# A helical minibinder against a Bacillota macro domain

The target was a macro domain-containing protein from Bacillota, possibly represented here by just one of its domains.

Target sequence: MDIRITFEDIFEIESDGLVFFSDNALLDEGSNSLIENAGERVLLPLSKVQGVATGDVKLIPGFDLKQLYIFLTVLPEDIESKLNQKLFKDSFKKIIELSKEYNLESIAINLNYLKERYGEYYIDCLNRVLRSDDYKFEDLIVFLCG

The starting design was a 66-residue minibinder that met the target with two helices and their connecting loop.

Starting sequence: PPLSGEEREKEPIRAVLRAPVHREFKRRTREAIDAARTGAEVDELYRIMPELAPEERRYLDAIEAI

In silico complex, binder last:
Amino acid sequence: MDIRITFEDIFEIESDGLVFFSDNALLDEGSNSLIENAGERVLLPLSKVQGVATGDVKLIPGFDLKQLYIFLTVLPEDIESKLNQKLFKDSFKKIIELSKEYNLESIAINLNYLKERYGEYYIDCLNRVLRSDDYKFEDLIVFLCG
Amino acid sequence: PPLSGEEREKEPIRAVLRAPVHREFKRRTREAIDAARTGAEVDELYRIMPELAPEERRYLDAIEAI
Repeated sequence: MDIRITFEDIFEIESDGLVFFSDNALLDEGSNSLIENAGERVLLPLSKVQGVATGDVKLIPGFDLKQLYIFLTVLPEDIESKLNQKLFKDSFKKIIELSKEYNLESIAINLNYLKERYGEYYIDCLNRVLRSDDYKFEDLIVFLCG
Repeated sequence: PPLSGEEREKEPIRAVLRAPVHREFKRRTREAIDAARTGAEVDELYRIMPELAPEERRYLDAIEAI
């Protein structure tokens, strides 16, 4: 994994994919930044998605974004239990596997969201996925936007 | 496993060959996304979107075999 830390706005990153964290199982008014940047067409696939389970990932077109694809996922409320840590890691594992399936060269992840939601506890969970033996040799560039 | 000496010498060439393949398939993907304006066109985009990945993979695999 080629991990790059940046302070650029996630919507301005020249990456193939953008990871978007929903605050619930269904996208709603909390998705305003996504709708503003991706355009109104993003609502068409969202209306047909019956929601995204915690630890699951949906891939949708990026529409007006610089990125080609959006990874929609719902993270657990906290990452203190083993179950919640597994759900957190499952989301990122699925994002990496979809990135491989679609031959993506790069993705962008919003660290500010993770820091606000989990404080410093996200660092170990995220590193266990990105630096695991399963993925540490992957060519994928991961922009961590902080 | 780590690349052999001969494979390491080929890797820069493979990287040069992979770049235009990635660029062309990103261009085709962007074009398809930009063309999908109505709900029906977005539905069609969803149908064709996963089909581009295996097509690109065939070119990438051919480069790997060099």

The site on the target centred on a largely hydrophobic surface formed by Leu44, Pro45, Leu59, Ile60, Pro61, Phe63, Leu68 and Tyr69. Around it lay the basic Arg41 and Lys48, the acidic Asp16 and Glu105, the loop backbone from Phe63 to Gln67, and an edge formed by Tyr102 and Asn103.

All structures and binding outcomes were computed, and none has experimental support. Each candidate was made by substitution in the best binder so far, called the reference, and was compared with it. The reference changed only where stated.

## Helix 1 beside the target's Arg41 and Asp16

For the Asp34→Asn candidate, the predicted verdict was an impaired binder. Asp34, in helix 1, had only grazed the target's Arg41 and Phe63, and the asparagine grazed Arg41 alone. Elsewhere, binder Ala53 gained packing against target Tyr102. Such small changes explained little, although the lost carboxylate may have offered some attraction to Arg41.

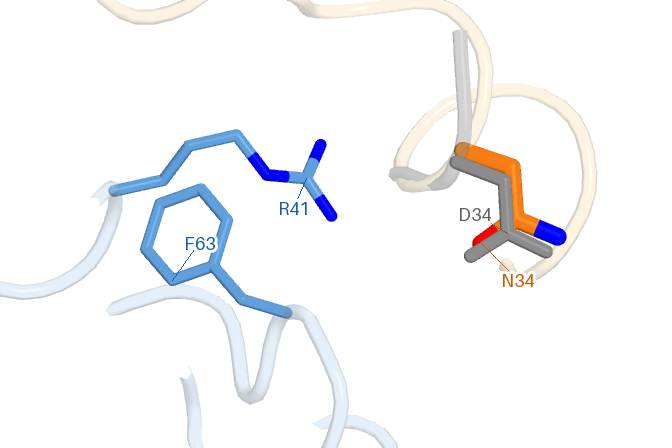
Asp34→Asn beside target Arg41 and Phe63, with the old side chain in gray, the new one in orange and target residues in blue. Throughout, dashed lines are the polar contacts of just the one model drawn; the text counts only contacts that most of the models share.

With Lys26→Gln, the complex was expected to be less stable. Lys26, in helix 1, had packed against target Leu68 and formed salt bridges to both Asp16 and Glu105. Glutamine kept the Leu68 contact but offered the acidic pair only a hydrogen bond to Asp16. Binder Thr29 also lost target Tyr69, while Ala53 again gained Tyr102. A neutral amide was probably a poor replacement for a cation between two carboxylates.

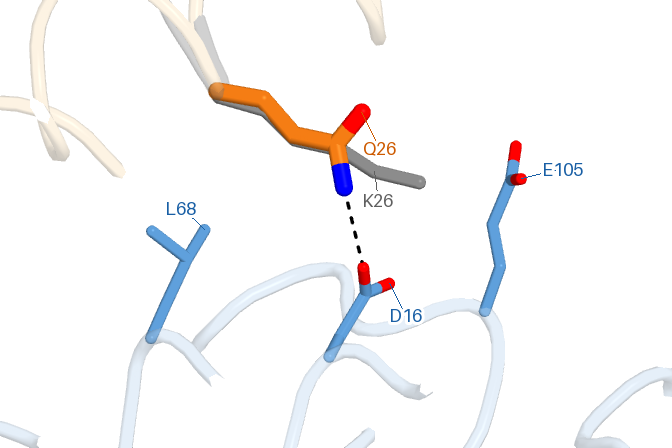
Lys26→Gln with target Asp16, Leu68 and Glu105.

## The target's Asn103 edge and Phe63 loop

In the model, His22→Val/Asp34→Glu/Glu56→Met seemed to hurt binding severely. His22, in helix 1, had rested on target Glu105, and Glu56, in helix 2, had packed against and hydrogen-bonded to Asn103. Both polar side chains became hydrophobic, while the peripheral acid at position 34 grew longer. No reliable binding pose emerged, and no single substitution could be blamed.

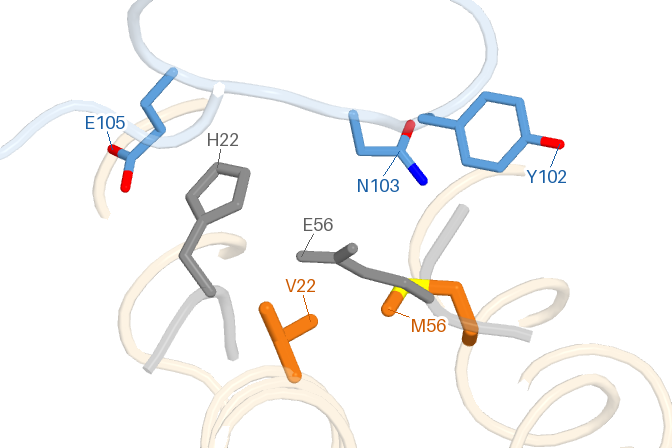
His22→Val and Glu56→Met, laid onto the earlier design's pose, with target Tyr102, Asn103 and Glu105.

Relative to the reference, Gly39→Pro/Ala53→Leu/Leu60→Val showed a large loss of predicted affinity. All three positions lay in helix 2. Proline, like the glycine, only brushed target Leu44. Leu53 packed on target Tyr102 but lacked the alanine's backbone hydrogen bond to Asn103, and the shorter Val60 no longer reached Asn103. Binder Thr29 also slipped from target Tyr69. The weakened hold on Asn103 was a plausible cause.

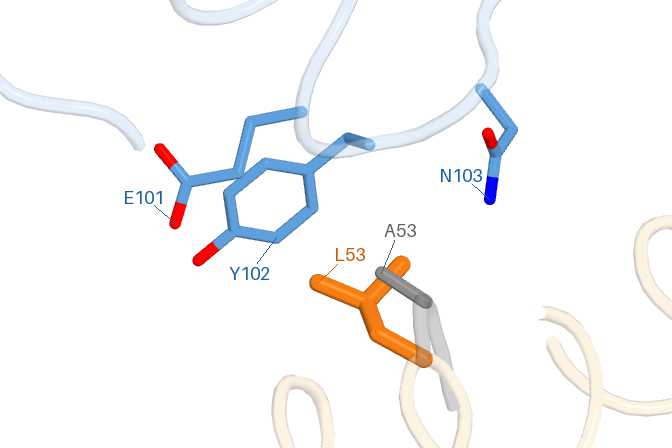
Ala53→Leu with target Glu101, Tyr102 and Asn103.

The Arg30→Val substitution sharply reduced predicted affinity. From helix 1, Arg30 had packed on target Leu68 and hydrogen-bonded to the backbone of Phe63, Leu65, Lys66 and Gln67. A guanidinium group can donate to several carbonyls at once, whereas valine has neither the reach nor the donors. The candidate could not be placed on the target with confidence, which suggested that this arginine was an anchor.

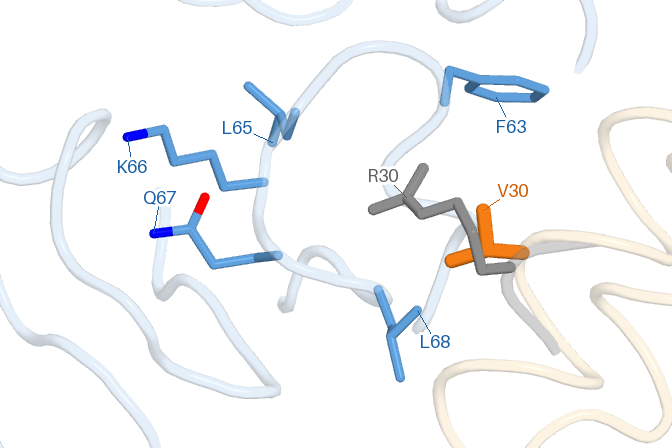
Arg30→Val, laid onto the earlier design's pose, with target Phe63, Leu65, Lys66, Gln67 and Leu68.

For Glu56→Gln, the predicted verdict was an improved binder, and this candidate became the reference. Glutamine kept the packing against target Asn103 but not the hydrogen bond. Binder Ala53 gained target Tyr102, although that contact had also appeared in poorer candidates. The benefit may have come from removing a negative charge, without shortening the side chain, near a stretch of the target that carried Glu101 and Glu105.

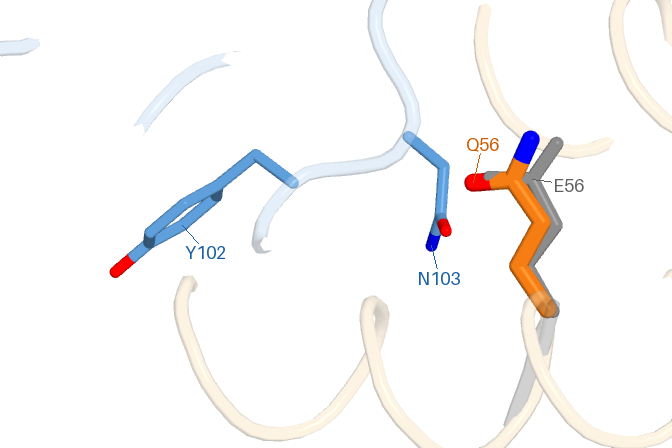
Glu56→Gln with target Tyr102 and Asn103.

## The target's hydrophobic centre and Glu105 flank

Once the binder acquired Thr29→Ser/Asp43→Ile/Tyr46→Ile, the complex was expected to be far less stable. Thr29, in helix 1, had packed on target Leu68 and Tyr69. In helix 2, Asp43 had formed a salt bridge to target Lys48, and Tyr46 had covered Pro45, Ile60 and Pro61. The substitutions removed a methyl group, a charge and an aromatic ring together, and no dependable pose remained to separate their effects.

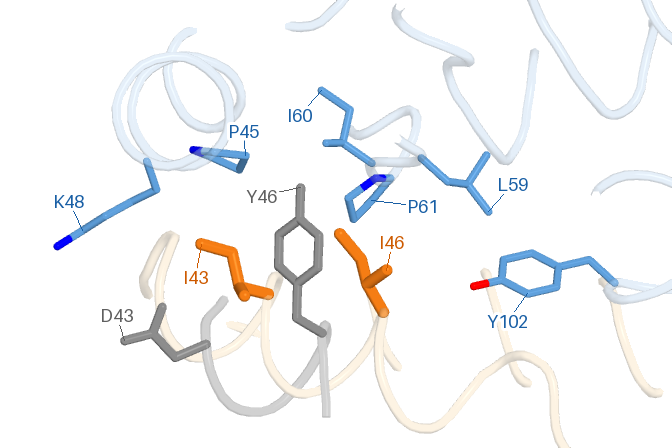
Tyr46→Ile and Asp43→Ile with target Pro45, Lys48, Leu59, Ile60, Pro61 and Tyr102.

His22→Lys/Asp34→Glu/Arg57→His appeared to do great harm to modelled binding. Lys22 still packed on target Glu105, without forming a salt bridge, and Glu34 only skimmed Arg41. In helix 2, His57 kept the arginine's hydrogen bond to target Asn103, packed against that residue and added a bond to the Glu101 backbone. Binder Ala53, however, lost its backbone bond to Asn103. The extra contacts did not make a better interface, and the responsible substitution remained unknown.

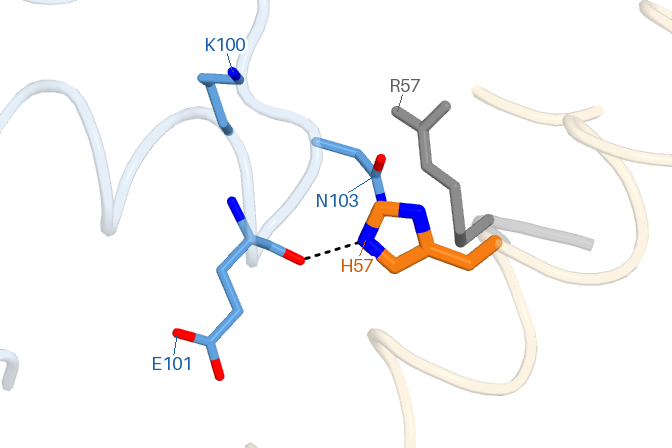
Arg57→His with target Lys100, Glu101 and Asn103.

Compared with the reference, the binder carrying His22→Leu showed a steep drop in computed affinity. Leucine packed on target Glu105 as histidine had. Binder Val42 gained target Arg41 and binder Met49 gained Leu59 and Ile60, while Asp43 lost its packing on Lys48. These shifts did not account for so large a loss. The imidazole ring may have suited this acidic flank in both shape and polarity.

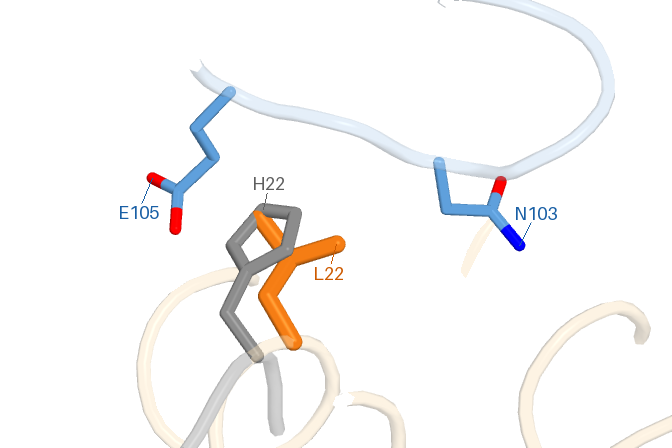
His22→Leu with target Asn103 and Glu105.

The Lys26→Leu/Arg37→Ile/Tyr46→Ile substitutions greatly lowered predicted affinity, leaving no trustworthy pose. Leucine could not replace the salt bridges from Lys26 to target Asp16 and Glu105. Arg37, in the binder's loop, had scarcely met target Arg41, whereas Tyr46 had lain on the hydrophobic centre. The earlier glutamine result made position 26 a reasonable suspect, though it was not isolated here.

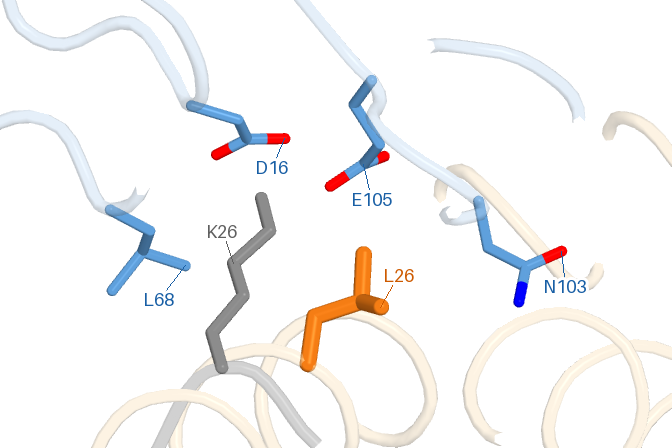
Lys26→Leu, laid onto the earlier design's pose, with target Asp16, Leu68, Asn103 and Glu105.

For His22→Tyr/Thr29→Val/Asp43→Glu, the predicted verdict was a badly impaired binder. Tyr22 reached target Asn103 as well as Glu105, Val29 retained Leu68 and Tyr69, and Glu43 kept the Lys48 salt bridge while adding Leu44. Binder Phe25 gained target Asn103 and Met49 gained Leu59 and Ile60, but Tyr46 lost Pro45 and Pro61. The new side chains may have shifted helix 2 on the hydrophobic centre. Every candidate that replaced His22 had fared much worse, although only the leucine was tested alone.

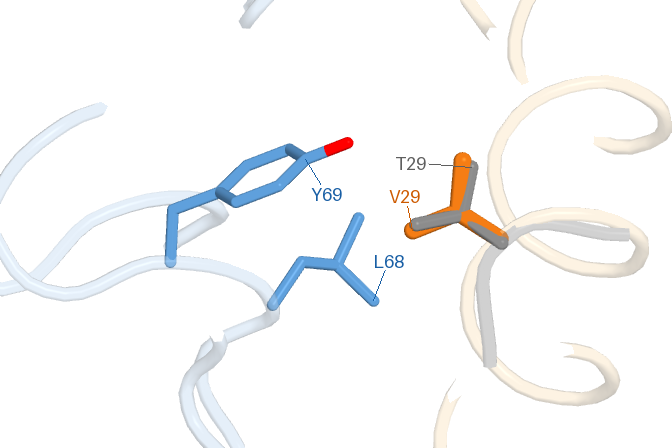
Thr29→Val with target Leu68 and Tyr69.

## Helix 2 and the binder's connecting loop

With Ala53→Gln, the complex was expected to be about as stable as before, and the reference kept its alanine. Glutamine preserved the packing on target Tyr102 and the backbone bond to Asn103, and added a side-chain hydrogen bond to Asn103. That bond may only have repaid the cost of ordering and desolvating a flexible polar group.

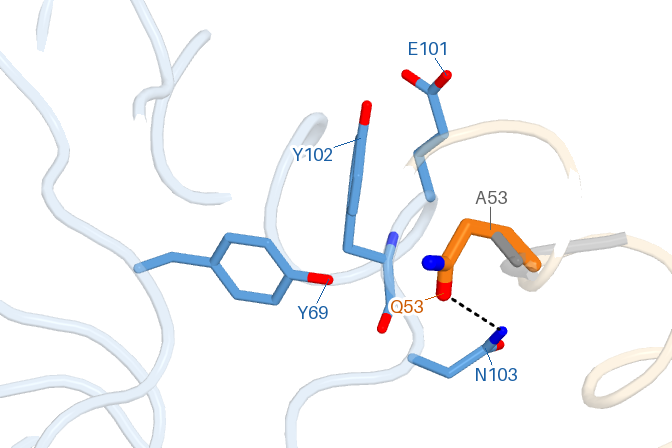
Ala53→Gln with target Tyr69, Glu101, Tyr102 and Asn103.

Gln56→Asn seemed highly damaging to predicted binding. Shorter by one methylene, asparagine made only glancing contact with target Asn103, where glutamine had packed. Binder Met49 gained target Leu59 and Ile60, but Asp43 lost its packing on Lys48 and Tyr46 lost Pro61. Since both side chains were neutral amides, position 56 apparently depended on reach as well as charge.

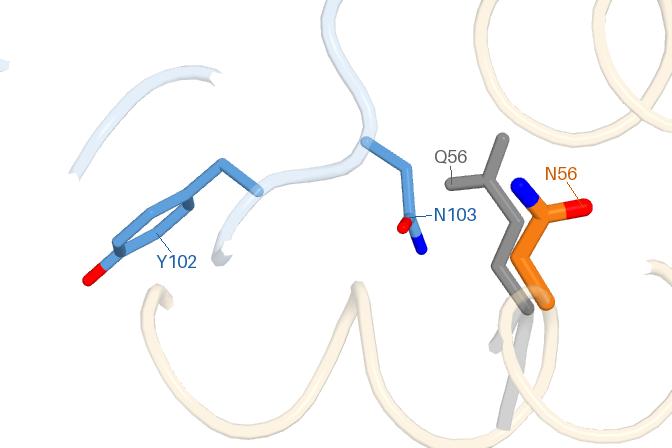
Gln56→Asn with target Tyr102 and Asn103.

Against the reference, Glu9→Arg/Tyr46→Ile/Pro54→Arg showed a gain in predicted affinity, and all three substitutions were carried forward. Position 9, in helix 1, and position 54, in helix 2, made no lasting target contact before or after. Ile46 retained target Pro45 and Pro61 but gave up Ile60. Binder Met49 gained target Leu59, while Ile33 lost Pro61 and Asp43 lost its packing on Lys48, though not the salt bridge.

These contacts did not explain the gain. Added positive charge may have suited a target rich in acidic residues, or removing the proline may have steadied helix 2, but no substitution could be credited alone. The result did show that Ile46, present in two much poorer candidates, was compatible with this interface.

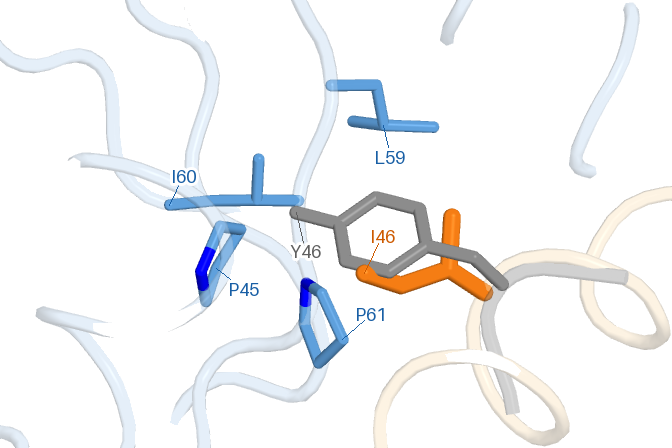
Tyr46→Ile with target Pro45, Leu59, Ile60 and Pro61.

The Ala36→Gln/Arg37→Trp/Leu45→Val substitutions strongly reduced computed affinity. In the binder's loop, Ala36 had made a backbone hydrogen bond to target Arg41, which Gln36 lost. Trp37 removed a positive charge near Arg41 but only brushed that residue and Leu44. Val45, in helix 2, still packed on target Pro61, while binder Lys26 lost its packing on Asp16. An altered loop conformation was one possible cause.

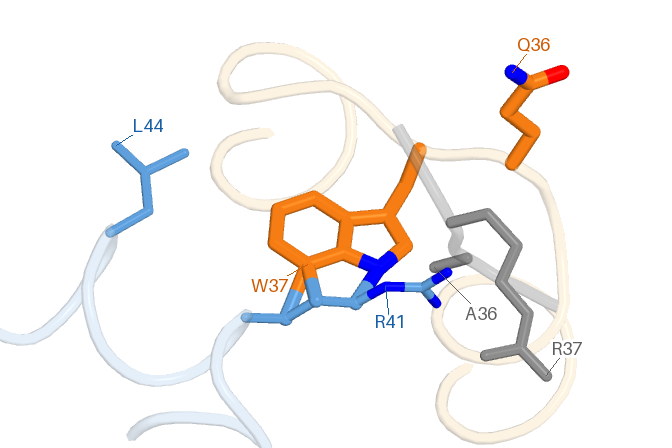
Arg37→Trp and Ala36→Gln with target Arg41 and Leu44.

For Arg30→Asn/Met49→Tyr/Ala53→Phe, the predicted verdict was a severely impaired binder with no credible pose. Asparagine was probably too short to reproduce the bonds from Arg30 to the target's loop backbone, echoing the valine result. The two new rings may also have crowded helix 2, where flexible Met49 had fitted against target Leu59, Ile60, Pro61 and Tyr69, and Ala53 against Tyr102.

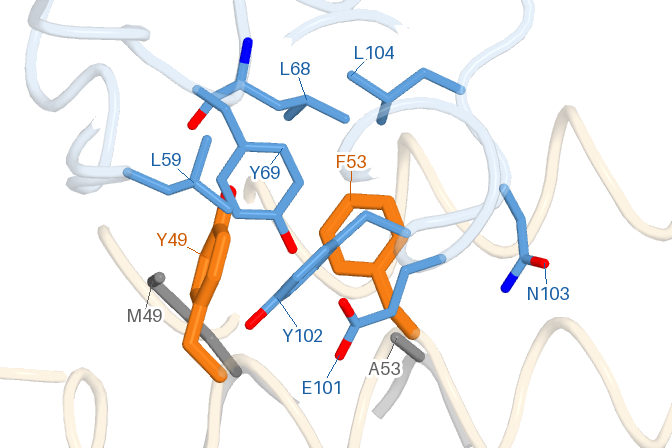
Met49→Tyr and Ala53→Phe, laid onto the earlier design's pose, with target Leu59, Leu68, Tyr69, Glu101, Tyr102, Asn103 and Leu104.

With Arg37→Glu, the expected stability of the complex was essentially unchanged, and the substitution was not retained. Reversing the charge removed a potential repulsion from target Arg41, but the glutamate hardly reached that residue and formed no salt bridge. Binder Met49 also lost target Leu59. Position 37 was probably too peripheral for its charge to matter much.

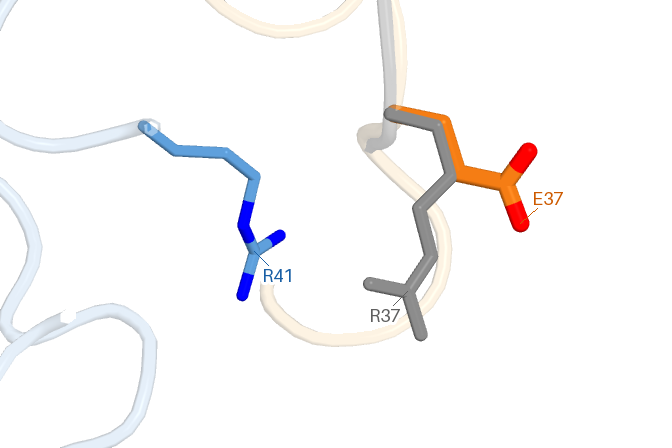
Arg37→Glu with target Arg41.

Ala53→Phe on its own seemed to hurt modelled binding. The ring added packing on target Tyr69, and both the Tyr102 contact and the backbone bond to Asn103 survived. However, binder Arg30 lost its bond to the target's Gln67 backbone, and Met49 lost Leu59. A rigid, bulky group here may have displaced the binder in a way that flexible glutamine had not.

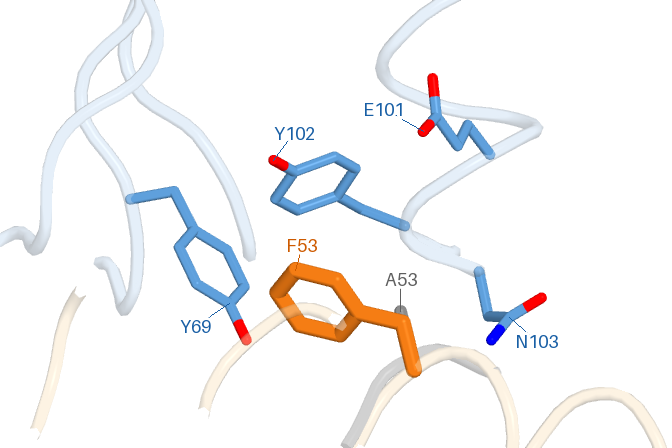
Ala53→Phe with target Tyr69, Glu101, Tyr102 and Asn103.

## The interface as a whole

The best design carried Glu9→Arg/Tyr46→Ile/Pro54→Arg/Glu56→Gln. It was predicted to bind far better than the starting design, and its interface was modelled with confidence.

Final sequence: PPLSGEERRKEPIRAVLRAPVHREFKRRTREAIDAARTGAEVDELIRIMPELAREQRRYLDAIEAI

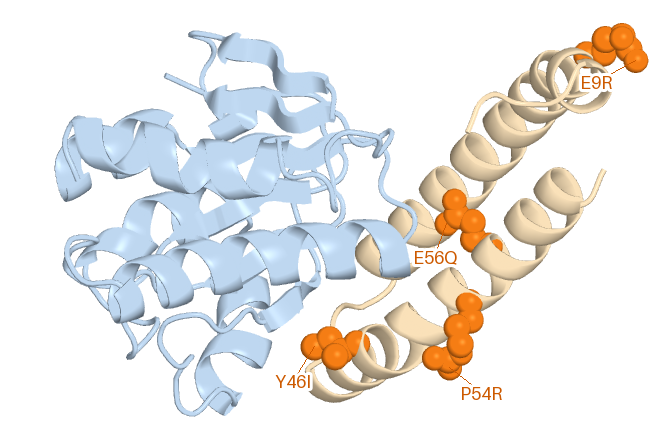
The final complex, with the target in pale blue, the binder in pale orange and side chains that differ from the start as orange spheres.

In helix 1, the predictions favored an arginine at position 30 to engage the target's loop backbone, a lysine at 26 between target Asp16 and Glu105, and a histidine at 22 against Glu105. Aspartate was preferred to asparagine at 34. In helix 2, they favored the length and neutral amide of glutamine at 56, with alanine or glutamine at 53 preserving the backbone bond to target Asn103. Binder Arg57 and Leu60 also held that edge.

The target's hydrophobic centre was covered by binder Thr29, Ile33, Val42, Leu45, Ile46 and Met49, flanked by the Asp43 salt bridge to target Lys48 and the Ala36 backbone bond to Arg41. None of these binder positions was varied alone, so their individual requirements were less certain. Position 37 tolerated either charge.

The predictions argued against shortening the side chain at 30 or 56, neutralizing Lys26, replacing His22, or placing a bulky hydrophobic group at 53. Added contacts alone were a poor guide, and the favored designs kept helix 1 anchored to the target's loop and acidic pair while helix 2 stayed seated against Asn103.